Researcher: The target is the probable chemoreceptor glutamine deamidase CheD from Pseudomonadaceae: MKGETAGAIAATRYFDPDFQLPAVKVLPGEFYATAEDQVLVAVLGSCIAVCLFDAQRGIGGMNHFLLPDPGPGSGMASAATHHGVRIMEQLSEDLLRLGARRHQLEAKVFGAGNLPHELLRHDTTLRTVEFIHSYLDTEGITLLAEDVMGAEARKVYVFPSSGKVLVKKFKSLHNDTILQRELEYMLYLKRGEALGPYDLFEE

The starting nanobody is: QVQLVETGGGLVQPGGSLRLSCTASGFIFSKAAMTWYRQAPGKQRELVAVIFRKSKYINYTDSVRGRFTISRDNTKNMVYLQMNSLKPEDTAVYYCNVVSNPSWGQGTQVTVSS

Predicted starting complex, target first:
Amino acid sequence: MKGETAGAIAATRYFDPDFQLPAVKVLPGEFYATAEDQVLVAVLGSCIAVCLFDAQRGIGGMNHFLLPDPGPGSGMASAATHHGVRIMEQLSEDLLRLGARRHQLEAKVFGAGNLPHELLRHDTTLRTVEFIHSYLDTEGITLLAEDVMGAEARKVYVFPSSGKVLVKKFKSLHNDTILQRELEYMLYLKRGEALGPYDLFEE
Amino acid sequence: QVQLVETGGGLVQPGGSLRLSCTASGFIFSKAAMTWYRQAPGKQRELVAVIFRKSKYINYTDSVRGRFTISRDNTKNMVYLQMNSLKPEDTAVYYCNVVSNPSWGQGTQVTVSS
Repeated sequence: MKGETAGAIAATRYFDPDFQLPAVKVLPGEFYATAEDQVLVAVLGSCIAVCLFDAQRGIGGMNHFLLPDPGPGSGMASAATHHGVRIMEQLSEDLLRLGARRHQLEAKVFGAGNLPHELLRHDTTLRTVEFIHSYLDTEGITLLAEDVMGAEARKVYVFPSSGKVLVKKFKSLHNDTILQRELEYMLYLKRGEALGPYDLFEE
Repeated sequence: QVQLVETGGGLVQPGGSLRLSCTASGFIFSKAAMTWYRQAPGKQRELVAVIFRKSKYINYTDSVRGRFTISRDNTKNMVYLQMNSLKPEDTAVYYCNVVSNPSWGQGTQVTVSS
């Protein structure tokens, strides 16, 4: 039985000498929330990062994800939506645990580059951005800034205590590492789809 | 049951303008992201523009940014593509669609030729 495999807490830490701060690298499928003075870093090809902040309290975080494909069968479109909701809830629940207030959360969204990729369905990034906009609207979370789509990869530096985000764009034509990391994440998502909800109970 | 009807294509000289229209039905239009794609002869269909459920969330492929404008009218269930400063490489059949719909309308031909 496949459980609800949502995002994992980011674990890669280092000291960033340019900002003189502890840093956390948030890889595809990960998230991180903090009230400490640190920087969160992600490199985004076709994946998307949603950053959430309670700026009044200096608490923030980000995730790094794509929606899985809907899969075959009736109701499978709602499974991808439920996966997206779980990813967003994981981030927001950790922010609330740190003391953030739900009605104070505000968002900034980055990524969804149109990078060539054999395993990426042509509409995956569009479906993910559409989901995020719908989720933010439904939850009453204000979208303060957005830099999505386009043909470039992005490196984002998120400063949770201030809500500041710095974005560096670069050509993706010669950066196979970004594509490989995202490929591994997409394969992980596809394995979850192949198991199905019934393959353990009614054989 | 999604139905999409594209109109407004035609023959135009380089530097000219056209406005494409798309009438959509079979889904809740005001809640959906709408797209324009194009397909040139011998090439794959490519995304041109997207307008999300709120009109201020708009993105374009780089080759048309600054020249094309997507817009929507939720009261008429219509999406538009205003194409200015047209170039021969814009020649294609243009299709609108709702995100995640696998079916396509007939499209509308745009030909930019001197």

How does it sit?

Modeller: Every structure and binding effect here is a computational prediction, not a measurement. Numbering is sequential along each chain, not an antibody scheme; residues mentioned above 114 are the target's, the rest the nanobody's.

The nanobody covers a target helix and its neighbouring loops and strand. In CDR2, Phe52 lies against Val129, Glu130 and His133, Arg53 hydrogen-bonds to Ser134, and Lys54 pairs with Asp137. Tyr57 meets His133 and Leu143, and Asn59 meets Val148 and Met149. Leu47, Val50 and CDR3's Val99 surround Leu126, while framework Tyr37 touches His122.

Researcher: What does p.Phe52Tyr/p.Tyr57Phe do?

Modeller: It is predicted to weaken binding. A hydroxyl is added at 52 and removed at 57, both rings that lay against the target's His133. No reliable pose emerges, so neither change can be singled out.

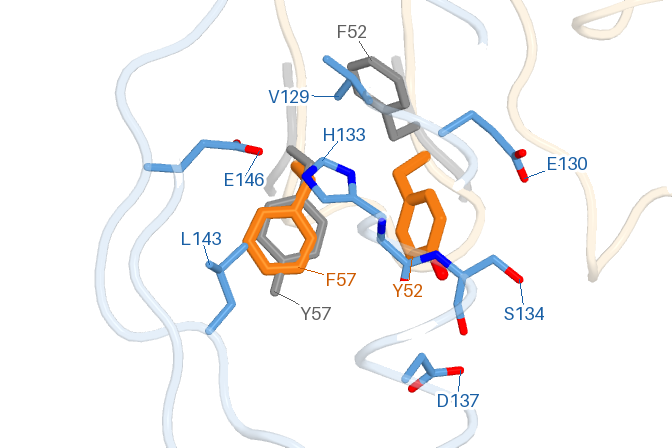
p.Phe52Tyr/p.Tyr57Phe near Val129, Glu130, His133 and Leu143, with old side chains gray, new ones orange and target residues blue. In every panel, a dashed line is a polar contact in that particular model; a bond that most other predictions lack is treated as absent in the text.

Researcher: And p.Ala32Ser/p.Phe52Trp?

Modeller: That is a poorer predicted binder than the start. Ala32 in CDR1 only grazed Glu130, while Phe52 sat on the helix. Both side chains grow, but the variant's placement is too uncertain to reveal a cause.

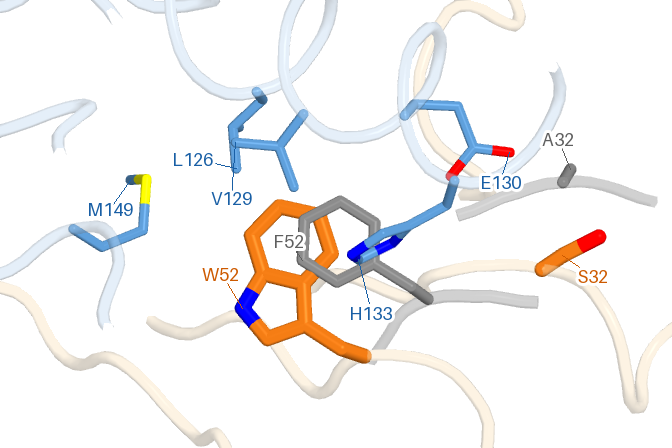
p.Ala32Ser/p.Phe52Trp with Leu126, Val129, Glu130 and His133.

Researcher: What about p.Thr35Val/p.Tyr57Arg?

Modeller: Predicted binding is reduced. Thr35 in CDR1 hardly reached Leu126. Replacing Tyr57 with a flexible cation may sacrifice packing on His133 and Leu143, though no dependable pose supports that.

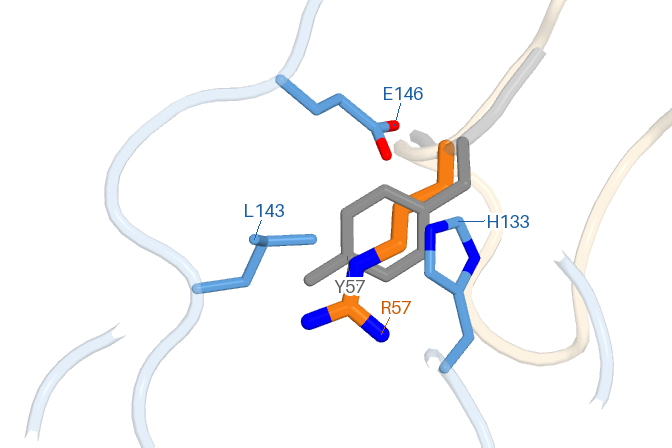
p.Tyr57Arg with His133, Leu143 and Glu146.

Researcher: How does p.Ala33Ser/p.Pro102Asp fare?

Modeller: It is a far better predicted binder and becomes the incumbent. Ala33 in CDR1 held Glu130 through its backbone; serine offers that carboxylate a hydroxyl. Pro102 in CDR3 had no lasting contact, whereas Asp102 forms a salt bridge with Arg121. Elsewhere, Leu47 reaches Met149, and Lys56 and Tyr57 engage Asp137. Either change, or both, could explain the gain.

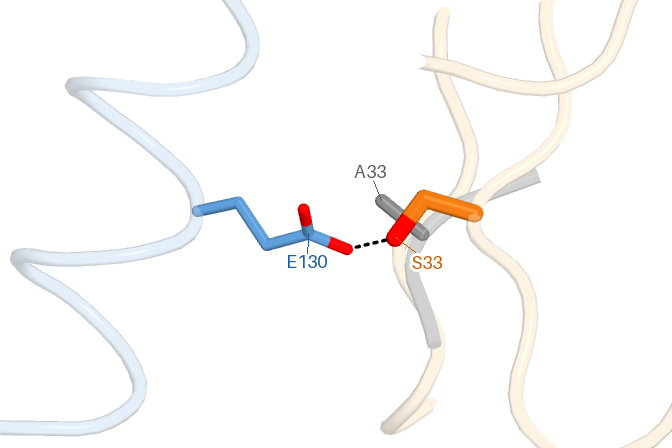
p.Ala33Ser beside Glu130.

Researcher: From there, p.Ser33Glu/p.Phe52Tyr?

Modeller: This is computed to be strongly unfavorable, with no trustworthy pose. Glutamate would put a negative charge where Ser33 bonded to Glu130, so repulsion is plausible, but the added hydroxyl at 52 may also contribute.

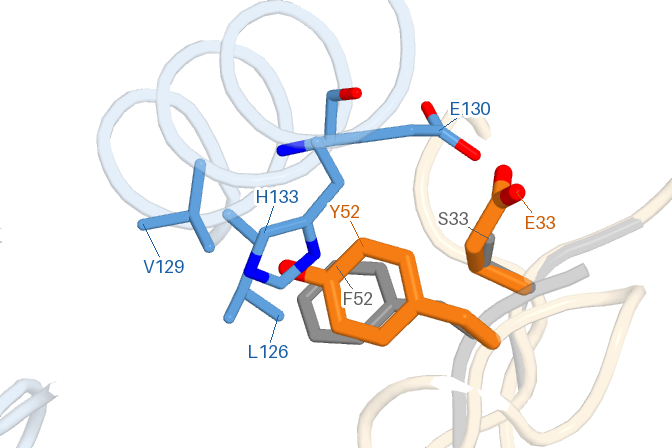
p.Ser33Glu/p.Phe52Tyr laid onto the earlier pose, with Leu126, Val129, Glu130 and His133.

Researcher: What happens with p.Phe52Leu/p.Val99Gln?

Modeller: It is predicted to bind much more weakly. The ring on the helix goes, and a polar amide replaces the valine against Leu126 and Arg127. Lost nonpolar packing is a reasonable guess, since the pose is unresolved.

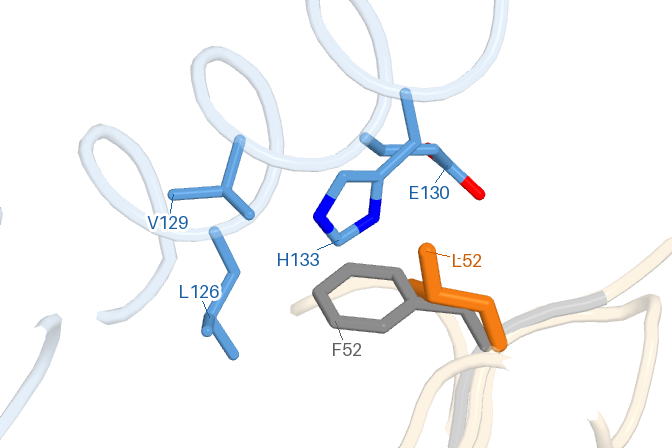
p.Phe52Leu laid onto the earlier pose, with Leu126, Val129, Glu130 and His133.

Researcher: And p.Tyr57Phe/p.Asn59Glu?

Modeller: Predicted binding is reduced. Phe57 still rests on His133 and Leu143 but loses tyrosine's hydrogen bond to Asp137. Asn59 hydrogen-bonded to Glu146; Glu59 brings a like charge near it instead. The Lys56 salt bridge also goes, and new contacts from Tyr37 and Asp62 apparently cannot compensate.

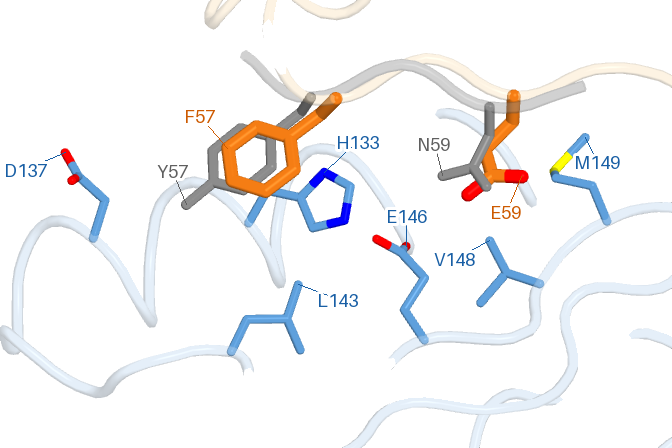
p.Tyr57Phe/p.Asn59Glu with His133, Asp137, Leu143 and Glu146.

Researcher: What does p.Lys54Val/p.Ser100Gly give?

Modeller: A better predicted binder, and the new incumbent. Lys54 by now only brushed Asp137, and Val54 has no stable contact. In CDR3, Gly100 keeps the backbone hydrogen bond to Asp123 but drops the one to Arg121. Tyr37 gains packing on His122 as Tyr57 releases Asp137. These contacts do not readily explain the improvement.

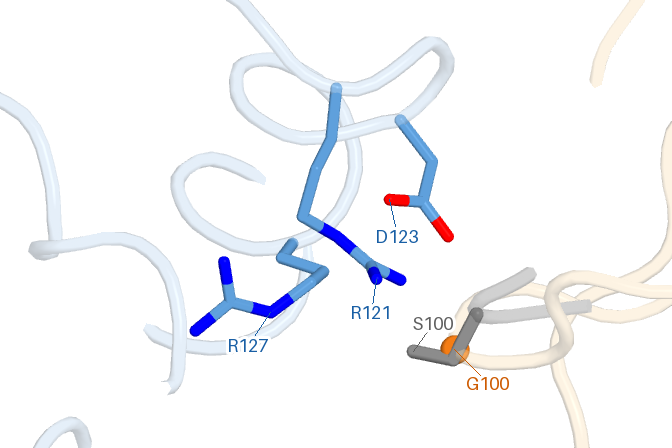
p.Ser100Gly with Arg121, Asp123 and Arg127.

Researcher: How about p.Phe52Trp/p.Ser55Thr/p.Tyr57Thr?

Modeller: The trio is predicted to strengthen binding and is carried forward. Trp52 keeps phenylalanine's contacts and extends to Leu126. Thr55 packs against His133, where serine had no steady contact, and Val54 joins it. Thr57 gives up His133 and Leu143, just skimming Glu146. Arg53 and Val99 also engage Glu130. Tryptophan appeared in an unfavorable pair earlier, so context seems to matter; perhaps a smaller residue at 57 makes room.

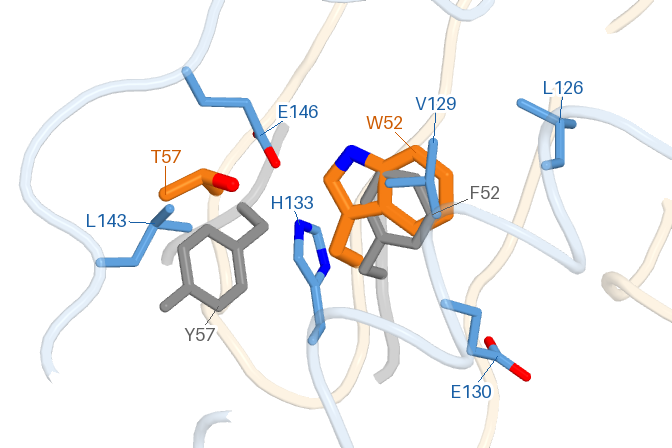
p.Phe52Trp/p.Tyr57Thr with Leu126, Val129, Glu130, His133 and Glu146.

Researcher: Then p.Trp52Lys/p.Asn59Phe/p.Gly100His?

Modeller: Predicted binding is greatly reduced, and no convincing pose remains. Lysine replaces the broad ring on the helix, while bulky rings arrive at 59, beside Met149, and 100, beside Asp123. Any of these could be responsible.

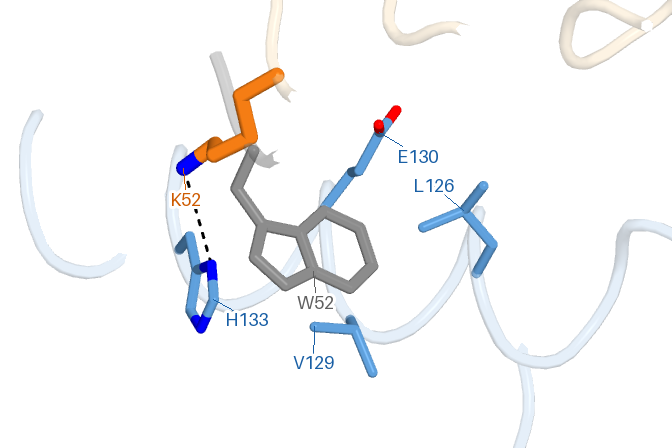
p.Trp52Lys with Leu126, Val129, Glu130 and His133.

Researcher: What about p.Arg53Ala/p.Val99Ile?

Modeller: This is computed to be favorable and becomes the incumbent. Ala53 surrenders arginine's salt bridge with Glu130 and hydrogen bond to Ser134. Ile99 touches Leu126, Arg127 and Glu130, as valine did, and its extra carbon may fill that space better. The arginine's contacts appear dispensable, though the two effects cannot be separated.

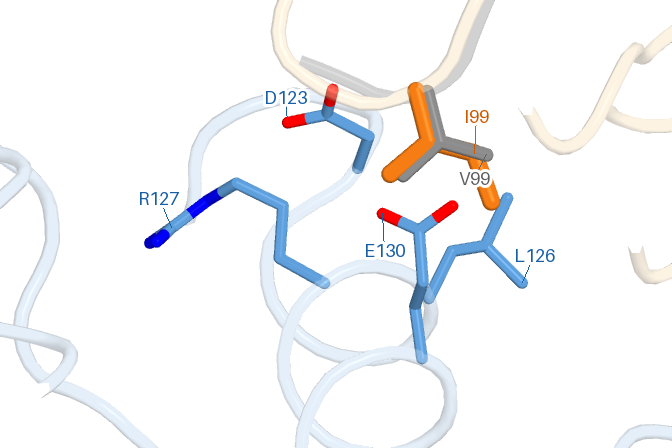
p.Val99Ile with Leu126, Arg127 and Glu130.

Researcher: And p.Thr55Ala/p.Asp102Glu?

Modeller: It is predicted to bind more weakly. Ala55 still touches His133, Glu102 keeps the Arg121 salt bridge and adds packing there, and Val50 gains Leu126. The contacts offer no clear explanation; a smaller surface at 55 or a more flexible acid at 102 might cost something.

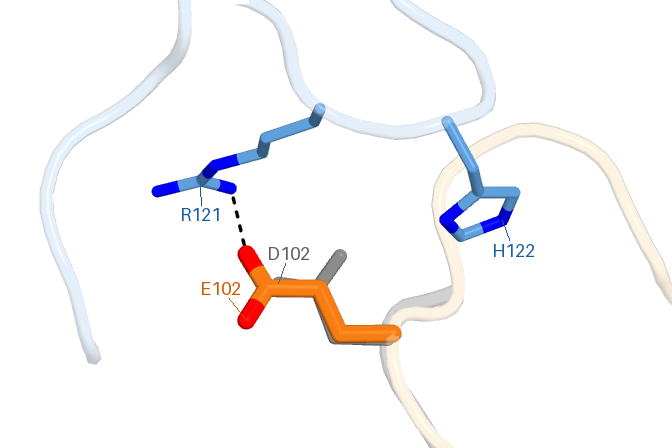
p.Asp102Glu with Arg121 and His122.

Researcher: What does p.Thr35Ser/p.Asp102Ser do?

Modeller: It is predicted to weaken binding greatly. Ser35 loses a marginal touch on Leu126, Ser102 loses the Arg121 salt bridge, and the nanobody sits differently. The missing charge is the likelier cause, though it is not isolated.

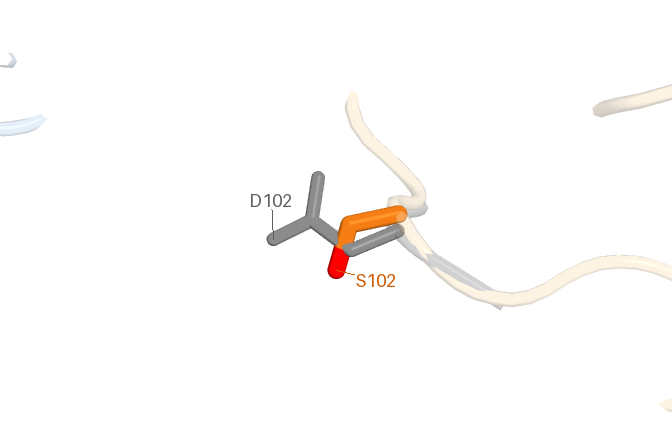
p.Asp102Ser, with the old binder laid onto the new pose and no target residue near enough to draw.

Researcher: How does p.Asn59Met/p.Val98His compare?

Modeller: It is a poorer predicted binder. Asn59 touched Met149, and methionine spreads onto Glu146 and Val148 too. Position 98 in CDR3 has no steady target contact either way. The added packing does not explain the outcome; histidine might disturb the nanobody's own structure.

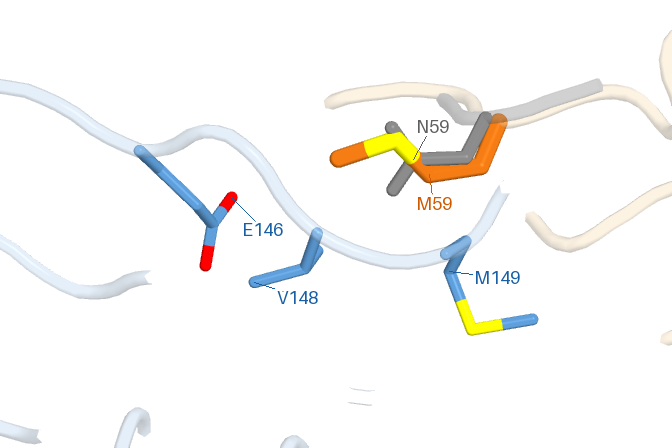
p.Asn59Met with Glu146, Val148 and Met149.

Researcher: And p.Trp52Tyr/p.Asn59Leu?

Modeller: Predicted binding falls sharply. Tyr52 keeps Val129, Glu130 and His133 but misses Leu126. Leu59 touches Met149 as asparagine did, while Val50 loses it. Reduced coverage may contribute, but these modest shifts hardly account for so large a drop.

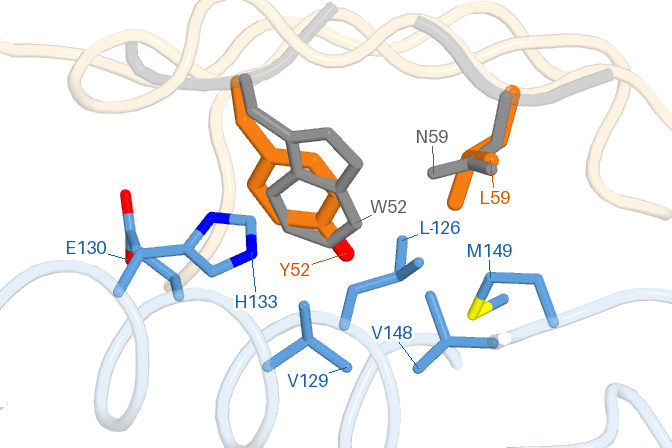
p.Trp52Tyr/p.Asn59Leu with Leu126, Val129, His133 and Met149.

Researcher: What about p.Trp52Phe/p.Val54Lys?

Modeller: Restoring these starting residues is computed to be unfavorable. Phe52 also falls short of Leu126. Val54 lay against His133 and Asp137; Lys54 leaves His133, meets Ser134 and forms a salt bridge with Asp137. Thr55 gains a hydrogen bond to His133. The new polar contacts seem not to repay the lost packing.

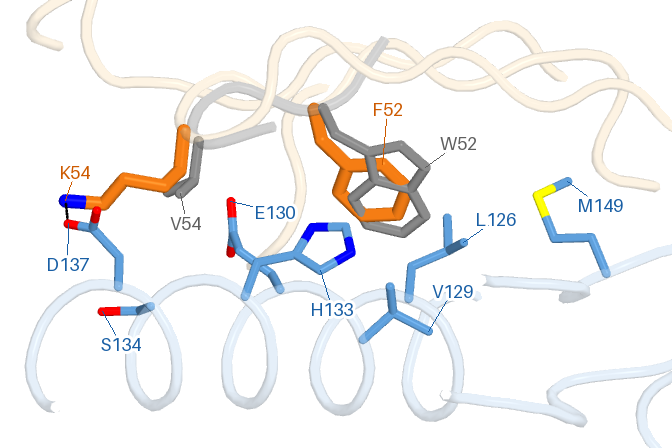
p.Trp52Phe/p.Val54Lys with Leu126, His133, Ser134 and Asp137.

Researcher: How does p.Val54Ala/p.Gly100Ser fare?

Modeller: It is predicted to bind more weakly. Ala54 keeps His133 but no longer reaches Asp137, and Ser100 makes the same backbone bond to Asp123 as glycine. Less packing could matter, as could a loop shape that suits glycine.

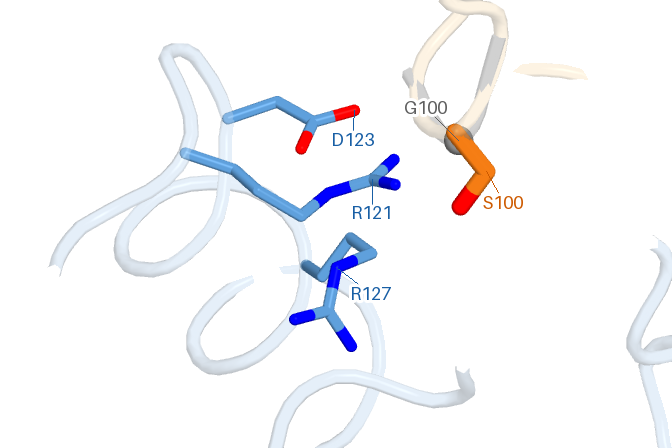
p.Gly100Ser with Arg121, Asp123 and Arg127.

Researcher: And p.Ile99His/p.Asp102Gln?

Modeller: That is a far poorer predicted binder. His99 abandons Leu126, Arg127 and Glu130, and neutral Gln102 loses Arg121. In an altered pose, His99 grazes Leu179 and Gln102 rests on Pro116. As in the other step that neutralizes 102, the nanobody shifts, suggesting that this acid helps position it.

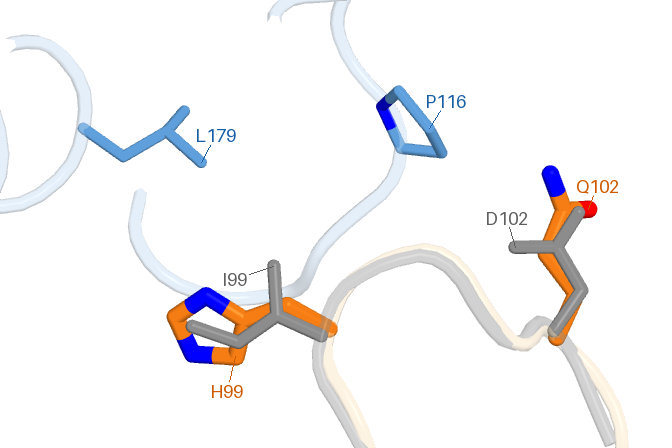
p.Ile99His/p.Asp102Gln, with the old binder laid onto the new pose, near Pro116 and Leu179.

Researcher: Which design comes out best?

Modeller: The incumbent from the p.Arg53Ala/p.Val99Ile step, a far better predicted binder than the start, with a confidently modelled interface. Altogether it carries p.Ala33Ser/p.Phe52Trp/p.Arg53Ala/p.Lys54Val/p.Ser55Thr/p.Tyr57Thr/p.Val99Ile/p.Ser100Gly/p.Pro102Asp.

Its sequence is: QVQLVETGGGLVQPGGSLRLSCTASGFIFSKASMTWYRQAPGKQRELVAVIWAVTKTINYTDSVRGRFTISRDNTKNMVYLQMNSLKPEDTAVYYCNVIGNDSWGQGTQVTVSS

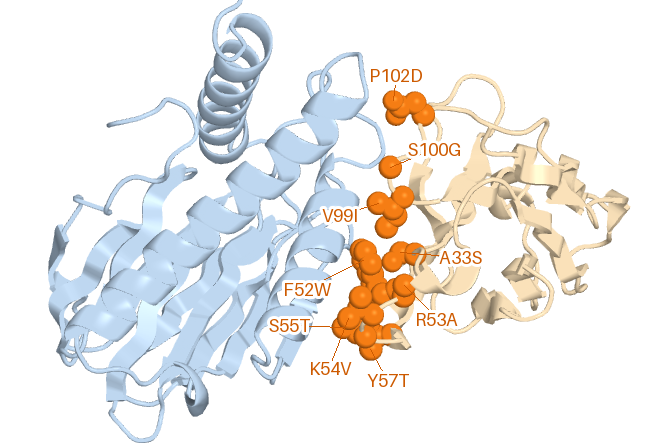
The final complex, with the target pale blue, the binder pale orange and side chains that differ from the start as orange spheres.

Researcher: What does this target want from a binder?

Modeller: The predictions favor close packing along its helix, with polar anchors alongside, although every change came with others. That means tryptophan at 52 spanning Leu126 to His133, isoleucine at 99 against Leu126 and Arg127, and compact, branched residues at 54 and 55 on His133. Serine at 33 suits Glu130, and aspartate at 102 suits Arg121, despite the nearby Asp123. Gly100 and Asn101 supply backbone bonds to Asp123 and His122, framework Tyr37 and Trp104 flank His122, and Leu47, Val50 and Asn59 cover Met149.

The predictions disfavor neutralizing 102, placing acids beside Glu130 or Glu146, putting polar side chains at 99, and using tyrosine or nonaromatic residues at 52. No variant replacing Asn59 improves predicted binding. Salt bridges from 53 and 54 appear unnecessary, so an extra contact alone is a poor reason to keep a change.